Interviewer: What chemical problem does this site pose?

Designer: The target, a bacterial DUF1273 family protein, presents acidic strands, exposed backbone and a partly greasy N-terminus. A minibinder has to satisfy charges and hydrogen bonds while covering nonpolar surface. All structures and outcomes here are computed, and no binding has been measured.

Interviewer: The target sequence is: MSLNIYTVSFFGHRELPNLFALEDKLMSILRNLINSKEYVEFLVGRDGDFDLLASAAIKRAVASYGNGNTHFTLVLPYMKAEYRNNEKEYLNYYDEVEVCAESSEAHPKSAIFERNKQMIIRSDLVICAIERKSGGAAKAVKYAEQHGKKIINLFDDEAVDKLP

The starting binder is: IYLTKDYKSYIVSVKIKDDQEIKLAKRVLQELKGEEPTLYYLGMKDNVLIFRVRMPKDFTKEDVKEVVKQYLDKEGIEYDEDSIEVEEYR

Predicted structure:
């Protein structure tokens, strides 16, 4: 018996003061993914406000709607002492923590974007919260568009209607 | 925590005896995180347990199968050895 894993990654701006307005849309999308897919893997970073919001929403959605069919993975651009020294705490929160090899070998200024590219390559769906064309999250979404990935932007009025 | 280029992931399914289903799901979910080799309980459909197993990339599918069998034996879970399927996953 094989398992069809649907992989979703998340990108949004590091500072988004209006994030609460997006939470209901995000929860609706997560509920539909968990209920409609055989198995869902969520890939997140830990770089700013949207990453933390998405992570909290994922945890709540899994607790509320999960049926043992989800996997919640943190993808790090490089190893840091914080993660090494607190591994049990991170693995209690995330199901898995991995360090992206490509970004670890990249120039420091490029590491976040390289990690984002590798997340996008693995993904079936990209969920984002993008209002402006600048910044690392906007670059990631542009990369996803250029590579034919399905994208849902939480700021689109019809985001919930685009559910897979 | 692992560096992605040094490891491979596998999906492993195994059929277990029906009367173990509910008790095992709860115990397995609470005990697997952070162990080496890294096994993650993904779910149970009917009487089939499904695991993600992450191993160093020089391990074979047969090695992965053996790791899962050793875990099931350690936990006292009765399973159909001929039902074990291992698929490489990214």
């Amino acid at each position: 018996m094989s398992l069809n894993i649907y992989t979703v990654s998340f990108f949004g701006h590091r500072e988004l003061p209006n994030l609460f307005a997006l939470e209901d849309k995000l929860m609706s999308i997560l509920r539909n993914l968990i209920n409609s897919k055989e198995y869902v893997e969520f890939l997140v970073g830990r770089d700013g406000d949207f990453d933390l919001l998405a992570s909290a929403a994922i945890k709540r959605a899994v607790a509320s709607y999960g049926n043992g069919n989800t996997h919640f993975t943190l993808v790090l651009p490089y190893m840091k002492a914080e993660y090494r020294n607190n591994e049990k705490e991170y693995l209690n929160y995330y199901d898995e923590v991995e360090v992206c090899a490509e970004s670890s070998e990249a120039h420091p200024k490029s590491a976040i974007f390289e990690r984002n590219k590798q997340m996008i390559i693995r993904s079936d769906l990209v969920i984002c919260a993008i209002e402006r064309k600048s910044g690392g999250a906007a670059k990631a979404v542009k990369y996803a568009e250029q590579h034919g990935k399905k994208i849902i932007n939480l700021f689109d009025d019809e985001a919930v209607d685009k559910l897979p | 925590i692992y560096l992605t280029k040094d490891y491979k992931s596998y999906i492993v399914s195994v059929k277990i005896k029906d009367d173990q289903e509910i008790k095992l799901a709860k115990r397995v979910l609470q005990e697997l995180k952070g162990e080496e080799p890294t096994l993650y309980y993904l779910g149970m459909k009917d009487n089939v347990l499904i695991f993600r197993v992450r191993m160093p990339k020089d391990f074979t599918k047969e090695d992965v199968k053996e790791v899962v069998k050793q875990y099931l034996d350690k936990e006292g879970i009765e399973y159909d050895e001929d039902s074990i399927e291992v698929e490489e996953y990214r």

What's the verdict on the binder replacement Y2N?

Designer: Indifferent, with no real change in predicted binding. Y2 packs and hydrogen-bonds with target E96 and E98 and pairs with the backbone of target V99. N2 keeps no lasting contact, and binder I1 loses packing too. New contacts from binder K33 and L42 may compensate. Y2 stays.

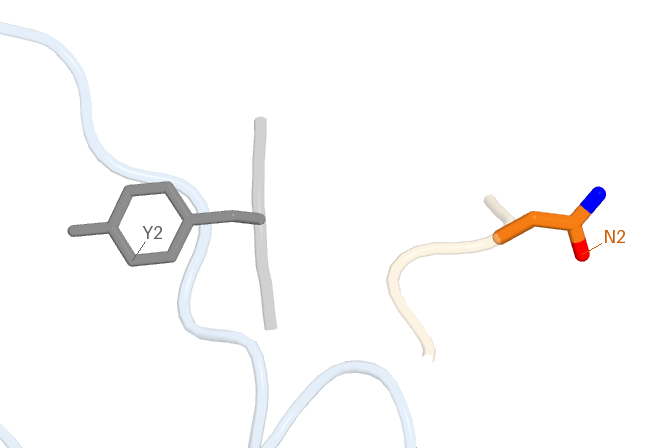
Y2N, with the old binder laid onto the new pose, has the old side chain gray and the new orange; target residues, blue elsewhere, are too distant to draw. Only one of the repeated predictions is pictured each time, with dashes for its possible hydrogen bonds; the text goes by what most predictions agree on, which may be fewer bonds.

Interviewer: With E85D, would the complex be more or less stable?

Designer: About equally stable in the model. E85 hydrogen-bonds to the backbone of target M1, and the shorter aspartate loses that bond, which suggests it contributes little. E85 stays.

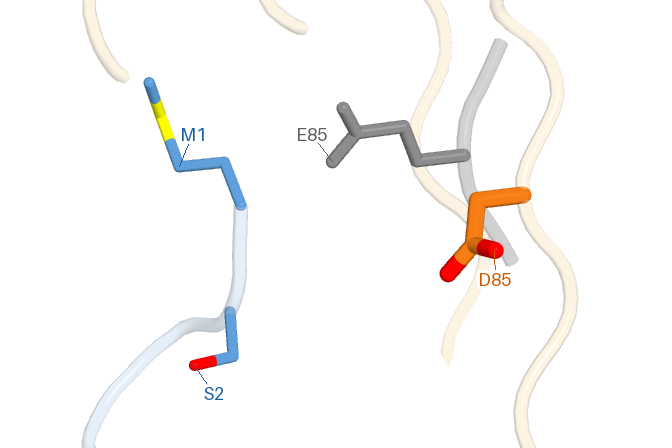
E85D is shown with target M1 and S2.

Interviewer: Is R52K worse at binding than the incumbent, our best design so far?

Designer: No, it's predicted to be better, and it carries forward. On the binder's fourth strand, arginine forms salt bridges with target E41 and E96 and a hydrogen bond with H71. Lysine keeps only the E96 bridge, while binder L42 gains a backbone hydrogen bond to target Y39. The smaller charged group may let the sheet settle better, but the contacts alone don't explain the gain.

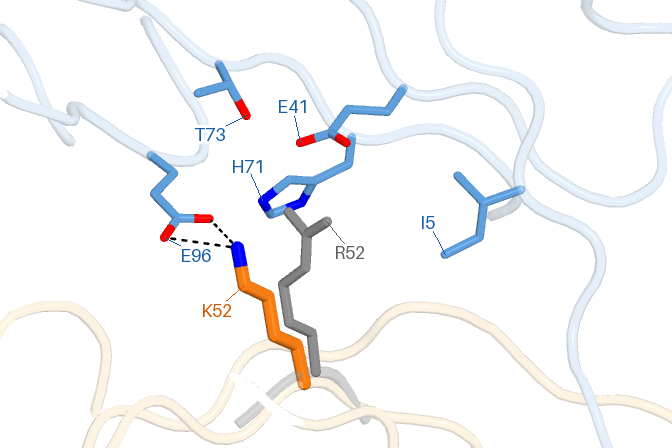
R52K is shown with target I5, E41, H71, T73 and E96.

Interviewer: Characterise the outcome of I50F.

Designer: Improved binding, as computed, so it joins the incumbent. I50, on the same strand, touches only target L3, whereas phenylalanine spreads across target M1, S2 and L3. Binder K45 also picks up target S2 and E38. The broad ring probably gives the target's N-terminus a better surface to rest against.

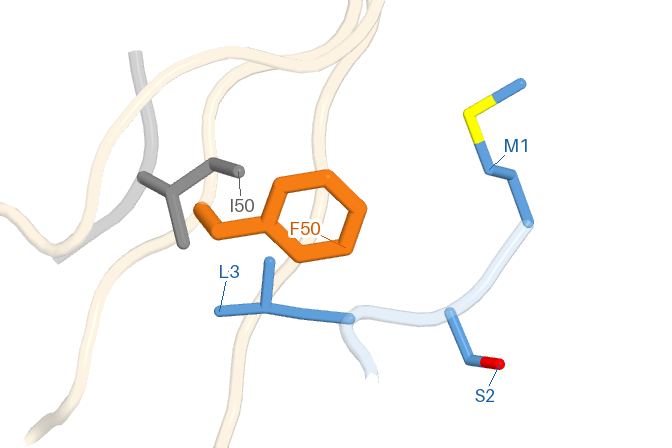
I50F is shown with target M1, S2 and L3.

Interviewer: In which direction does L3N+T4S+L29I+G43M push binding?

Designer: Sharply upward in the prediction, and all four are kept. Binder L3 lies against target V99 and A101; asparagine holds on to V99 and hydrogen-bonds to target S104. Binder S4 preserves threonine's bonds to the target V99 backbone but gives up target E98 and A101. Position 29 has no persistent contact either way. On the third strand, where glycine has no steady partner, M43 nestles against target L3 and Y39, plausibly burying more nonpolar surface. This round can't assign the credit to any one replacement.

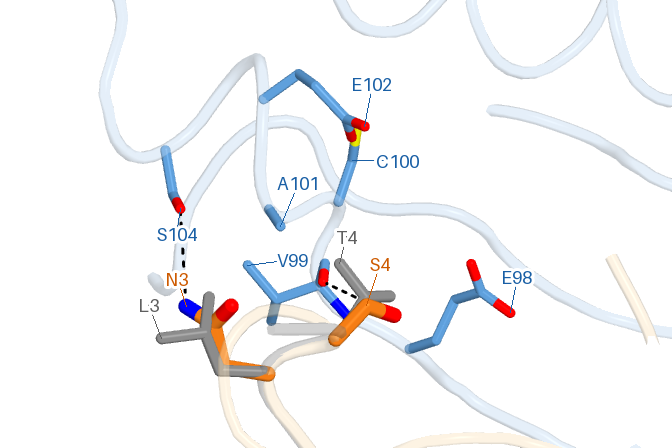
T4S and L3N are shown with target E98, V99, C100, A101, E102 and S104.

Interviewer: What's the verdict on K5A?

Designer: No real change in expected binding. Lysine and alanine both touch target A101 from this loop, so the long charged chain seems dispensable. The incumbent keeps K5.

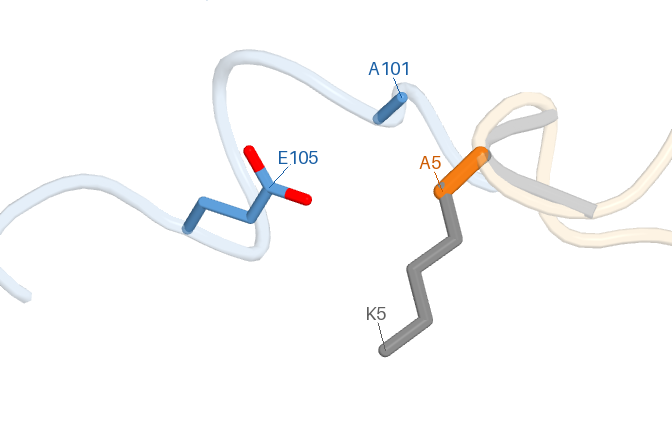
K5A is shown with target A101 and E105.

Interviewer: Would K26N make the complex more or less stable?

Designer: The modelled stability is about equal. From its loop, K26 hydrogen-bonds to target Y39 and the T70 backbone and leans on D95. Asparagine loses all of that, perhaps offset by new hydrogen bonds from binder S4 and S13 to the target's backbone. K26 stays.

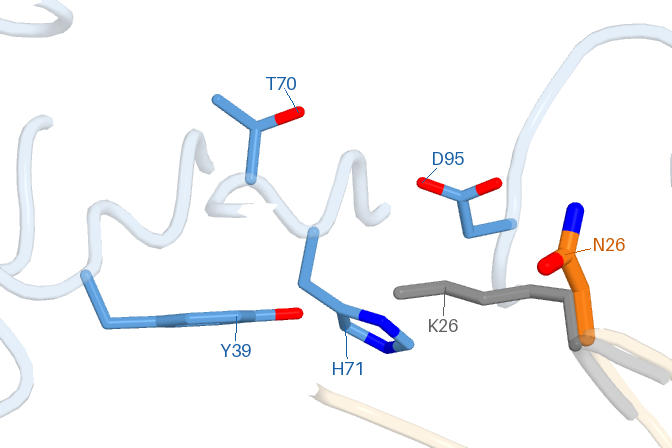
K26N is shown with target Y39, T70, H71 and D95.

Interviewer: Is R90K worse than the incumbent?

Designer: No, their predicted binding is comparable. The binder's terminal arginine pairs with target E98 but sits against the like-charged R122. Lysine instead reaches target T7 and D124, and binder Y89 shifts its contacts. It looks like an even trade, and R90 remains.

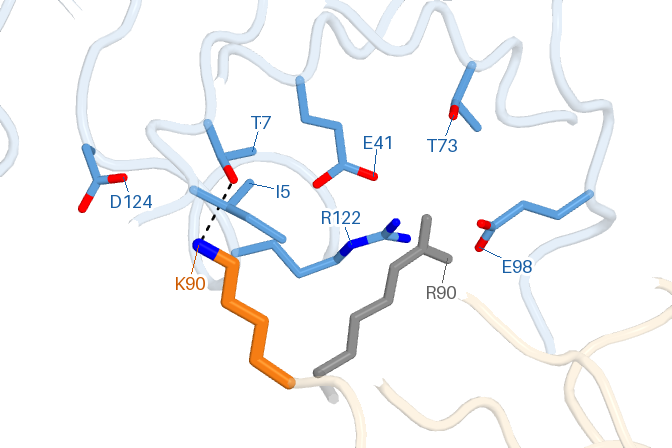
R90K is shown with target I5, T7, E41, T73, E98, R122 and D124.

Interviewer: How would you characterise D19G?

Designer: Computed binding is unchanged. Neither residue at this loop position holds a contact with the target, and a new hydrogen bond from binder K26 to target H71 brings no evident benefit. D19 stays.

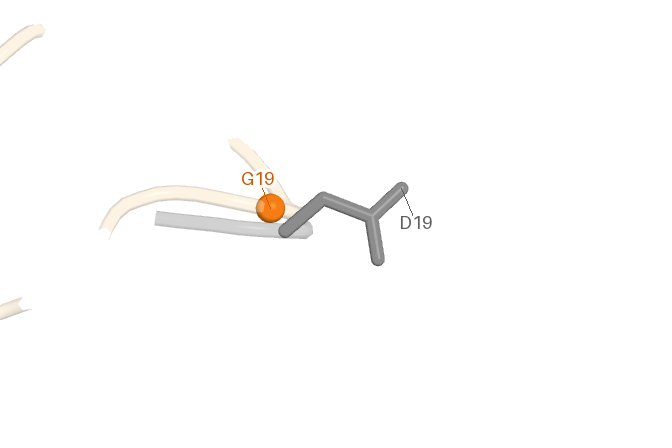
D19G is shown with no target residue near enough to draw.

Interviewer: Which way does K5F+M43Y+R54Q+R90D push binding?

Designer: Downward, by prediction, so the incumbent stands. F5 adds packing with target E105, Y43 adds target G68 and N69, and D90 swaps a salt bridge to target E98 for one to R122. However, R54's salt bridges to target E96 and E98 shrink to a glutamine hydrogen bond with E96, and binder I1 lets go of target Y83 and E87. Removing positive charge opposite an acidic surface may outweigh the added packing, though the round doesn't isolate a cause.

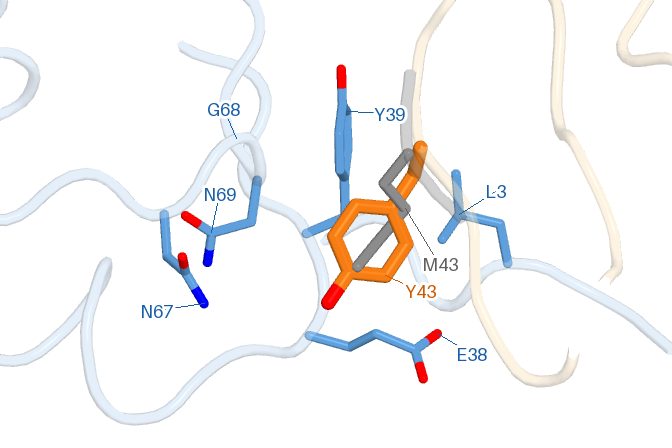
M43Y is shown with target L3, E38, Y39, N67, G68 and N69.

Interviewer: What's the verdict on A25P?

Designer: Indifferent for modelled binding. Neither alanine nor proline engages the target, though the neighbouring binder K26 gains contact with target H71. The loop appears to tolerate proline's rigidity without profiting, and A25 stays.

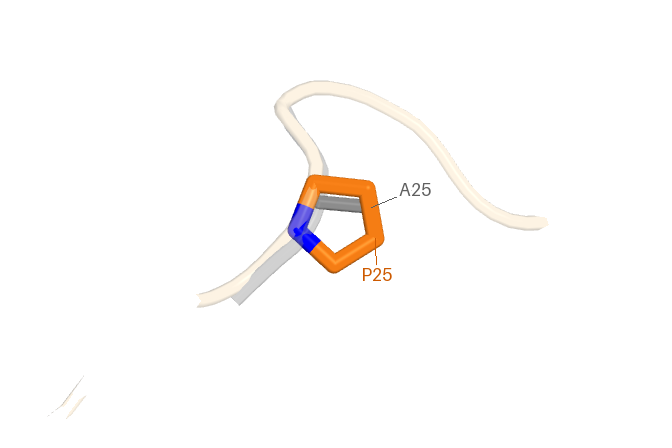
A25P is shown with no target residue in drawing range.

Interviewer: With S4T+M43P+F50I+K52R, is the complex more or less stable?

Designer: Far less stable, the prediction says, and none is kept. T4 regains target E98 and A101, and R52 regains target H71. But I50 retreats to target L3 alone, P43 abandons target L3 and Y39 for G68, and binder K26 loses its contacts. The replacements at 50 and 52 undo changes that each helped alone, and proline, lacking a backbone NH, may disturb the strand. Their shares of the loss can't be separated.

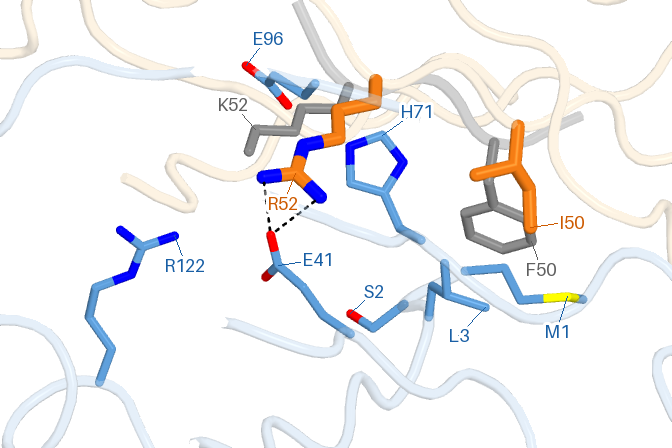
K52R and F50I are shown with target M1, S2, L3, E41, H71, E96 and R122.

Interviewer: Is N3S+Y40R+K45R+Y89H worse than the incumbent?

Designer: Yes, predicted binding is far worse, so the set is dropped. N3's hydrogen bond to target S104 disappears, and serine only grazes target V99 and A101. R40 keeps tyrosine's contact with target H71 but trades E96 for D95. R45 keeps lysine's links to target S2 and E38 but loses M1. H89 still meets target I5, without tyrosine's hydrogen bond to E41. Binder K26 also disengages. Several small losses may add up, or one may dominate.

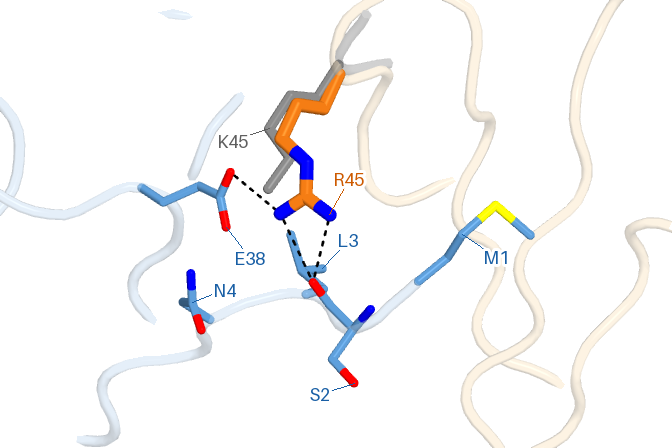
K45R is shown with target M1, S2, L3, N4 and E38.

Interviewer: Characterise the outcome of D58T.

Designer: Binding is expected to be unchanged. This loop position has no regular target partner before or after, which probably explains it. D58 stays.

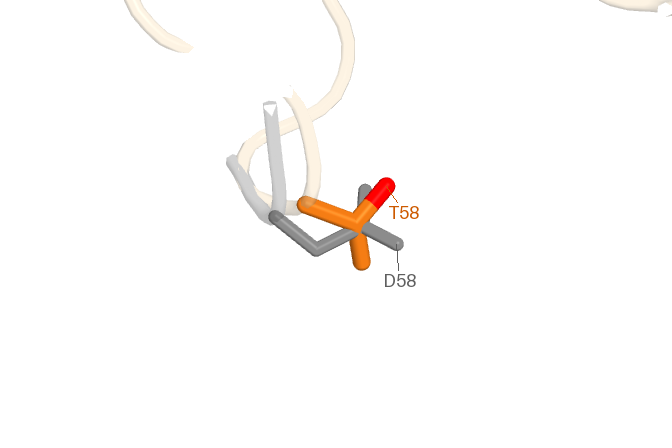
D58T is shown with no target residue close enough to include.

Interviewer: In which direction does R90H push binding?

Designer: Nowhere; it stays put in the model. Histidine still rests against target R122, shedding both the charge repulsion there and the salt bridge to target E98. Those effects may cancel, and R90 is retained.

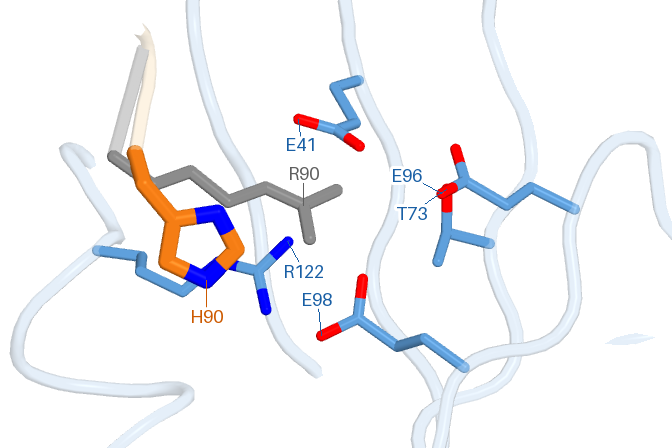
R90H is shown with target E41, T73, E96, E98 and R122.

Interviewer: Which design comes out best overall?

Designer: The one carrying L3N+T4S+L29I+G43M+I50F+R52K. It is predicted to bind far better than the start, with a confidently modelled interface.

Its sequence is: IYNSKDYKSYIVSVKIKDDQEIKLAKRVIQELKGEEPTLYYLMMKDNVLFFKVRMPKDFTKEDVKEVVKQYLDKEGIEYDEDSIEVEEYR

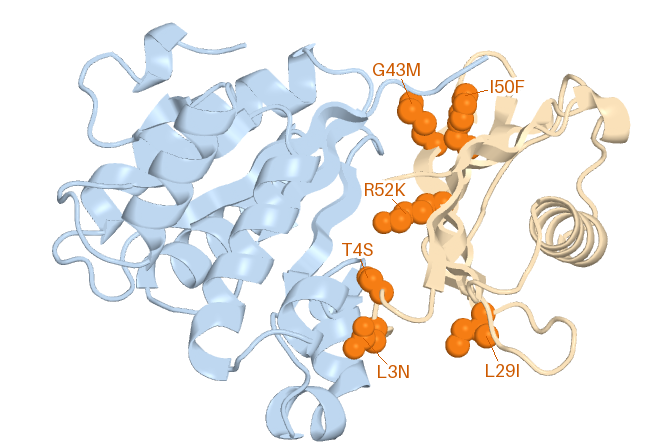
The final complex has the target pale blue, the binder pale orange, and side chains that differ from the start as orange spheres.

Interviewer: So what does this target want from a binder?

Designer: The predictions favor nonpolar cover for the target's N-terminus and Y39, with an aromatic ring at binder position 50 alongside L42, M43 and V48. They favor positive side chains facing the acids: K45 by target E38, R54 by target E96 and E98, and lysine over arginine at 52, by target E41 and E96. Binder Y40 covers target H71, and Y89 meets target I5 and E41. At the binder's N-terminus, I1 supplies packing, positions 2 and 4 pair with the target V99 backbone, and a polar N3 reaches target S104.

Only F50 and K52 show a predicted benefit in isolation, while the single replacements at binder positions 2, 5, 19, 25, 26, 58, 85 and 90 make little difference. On the weaker evidence of combined replacements, the predictions favor avoiding proline at 43, a neutral residue at 54, serine at 3, and loss of the tyrosines at 40 and 89.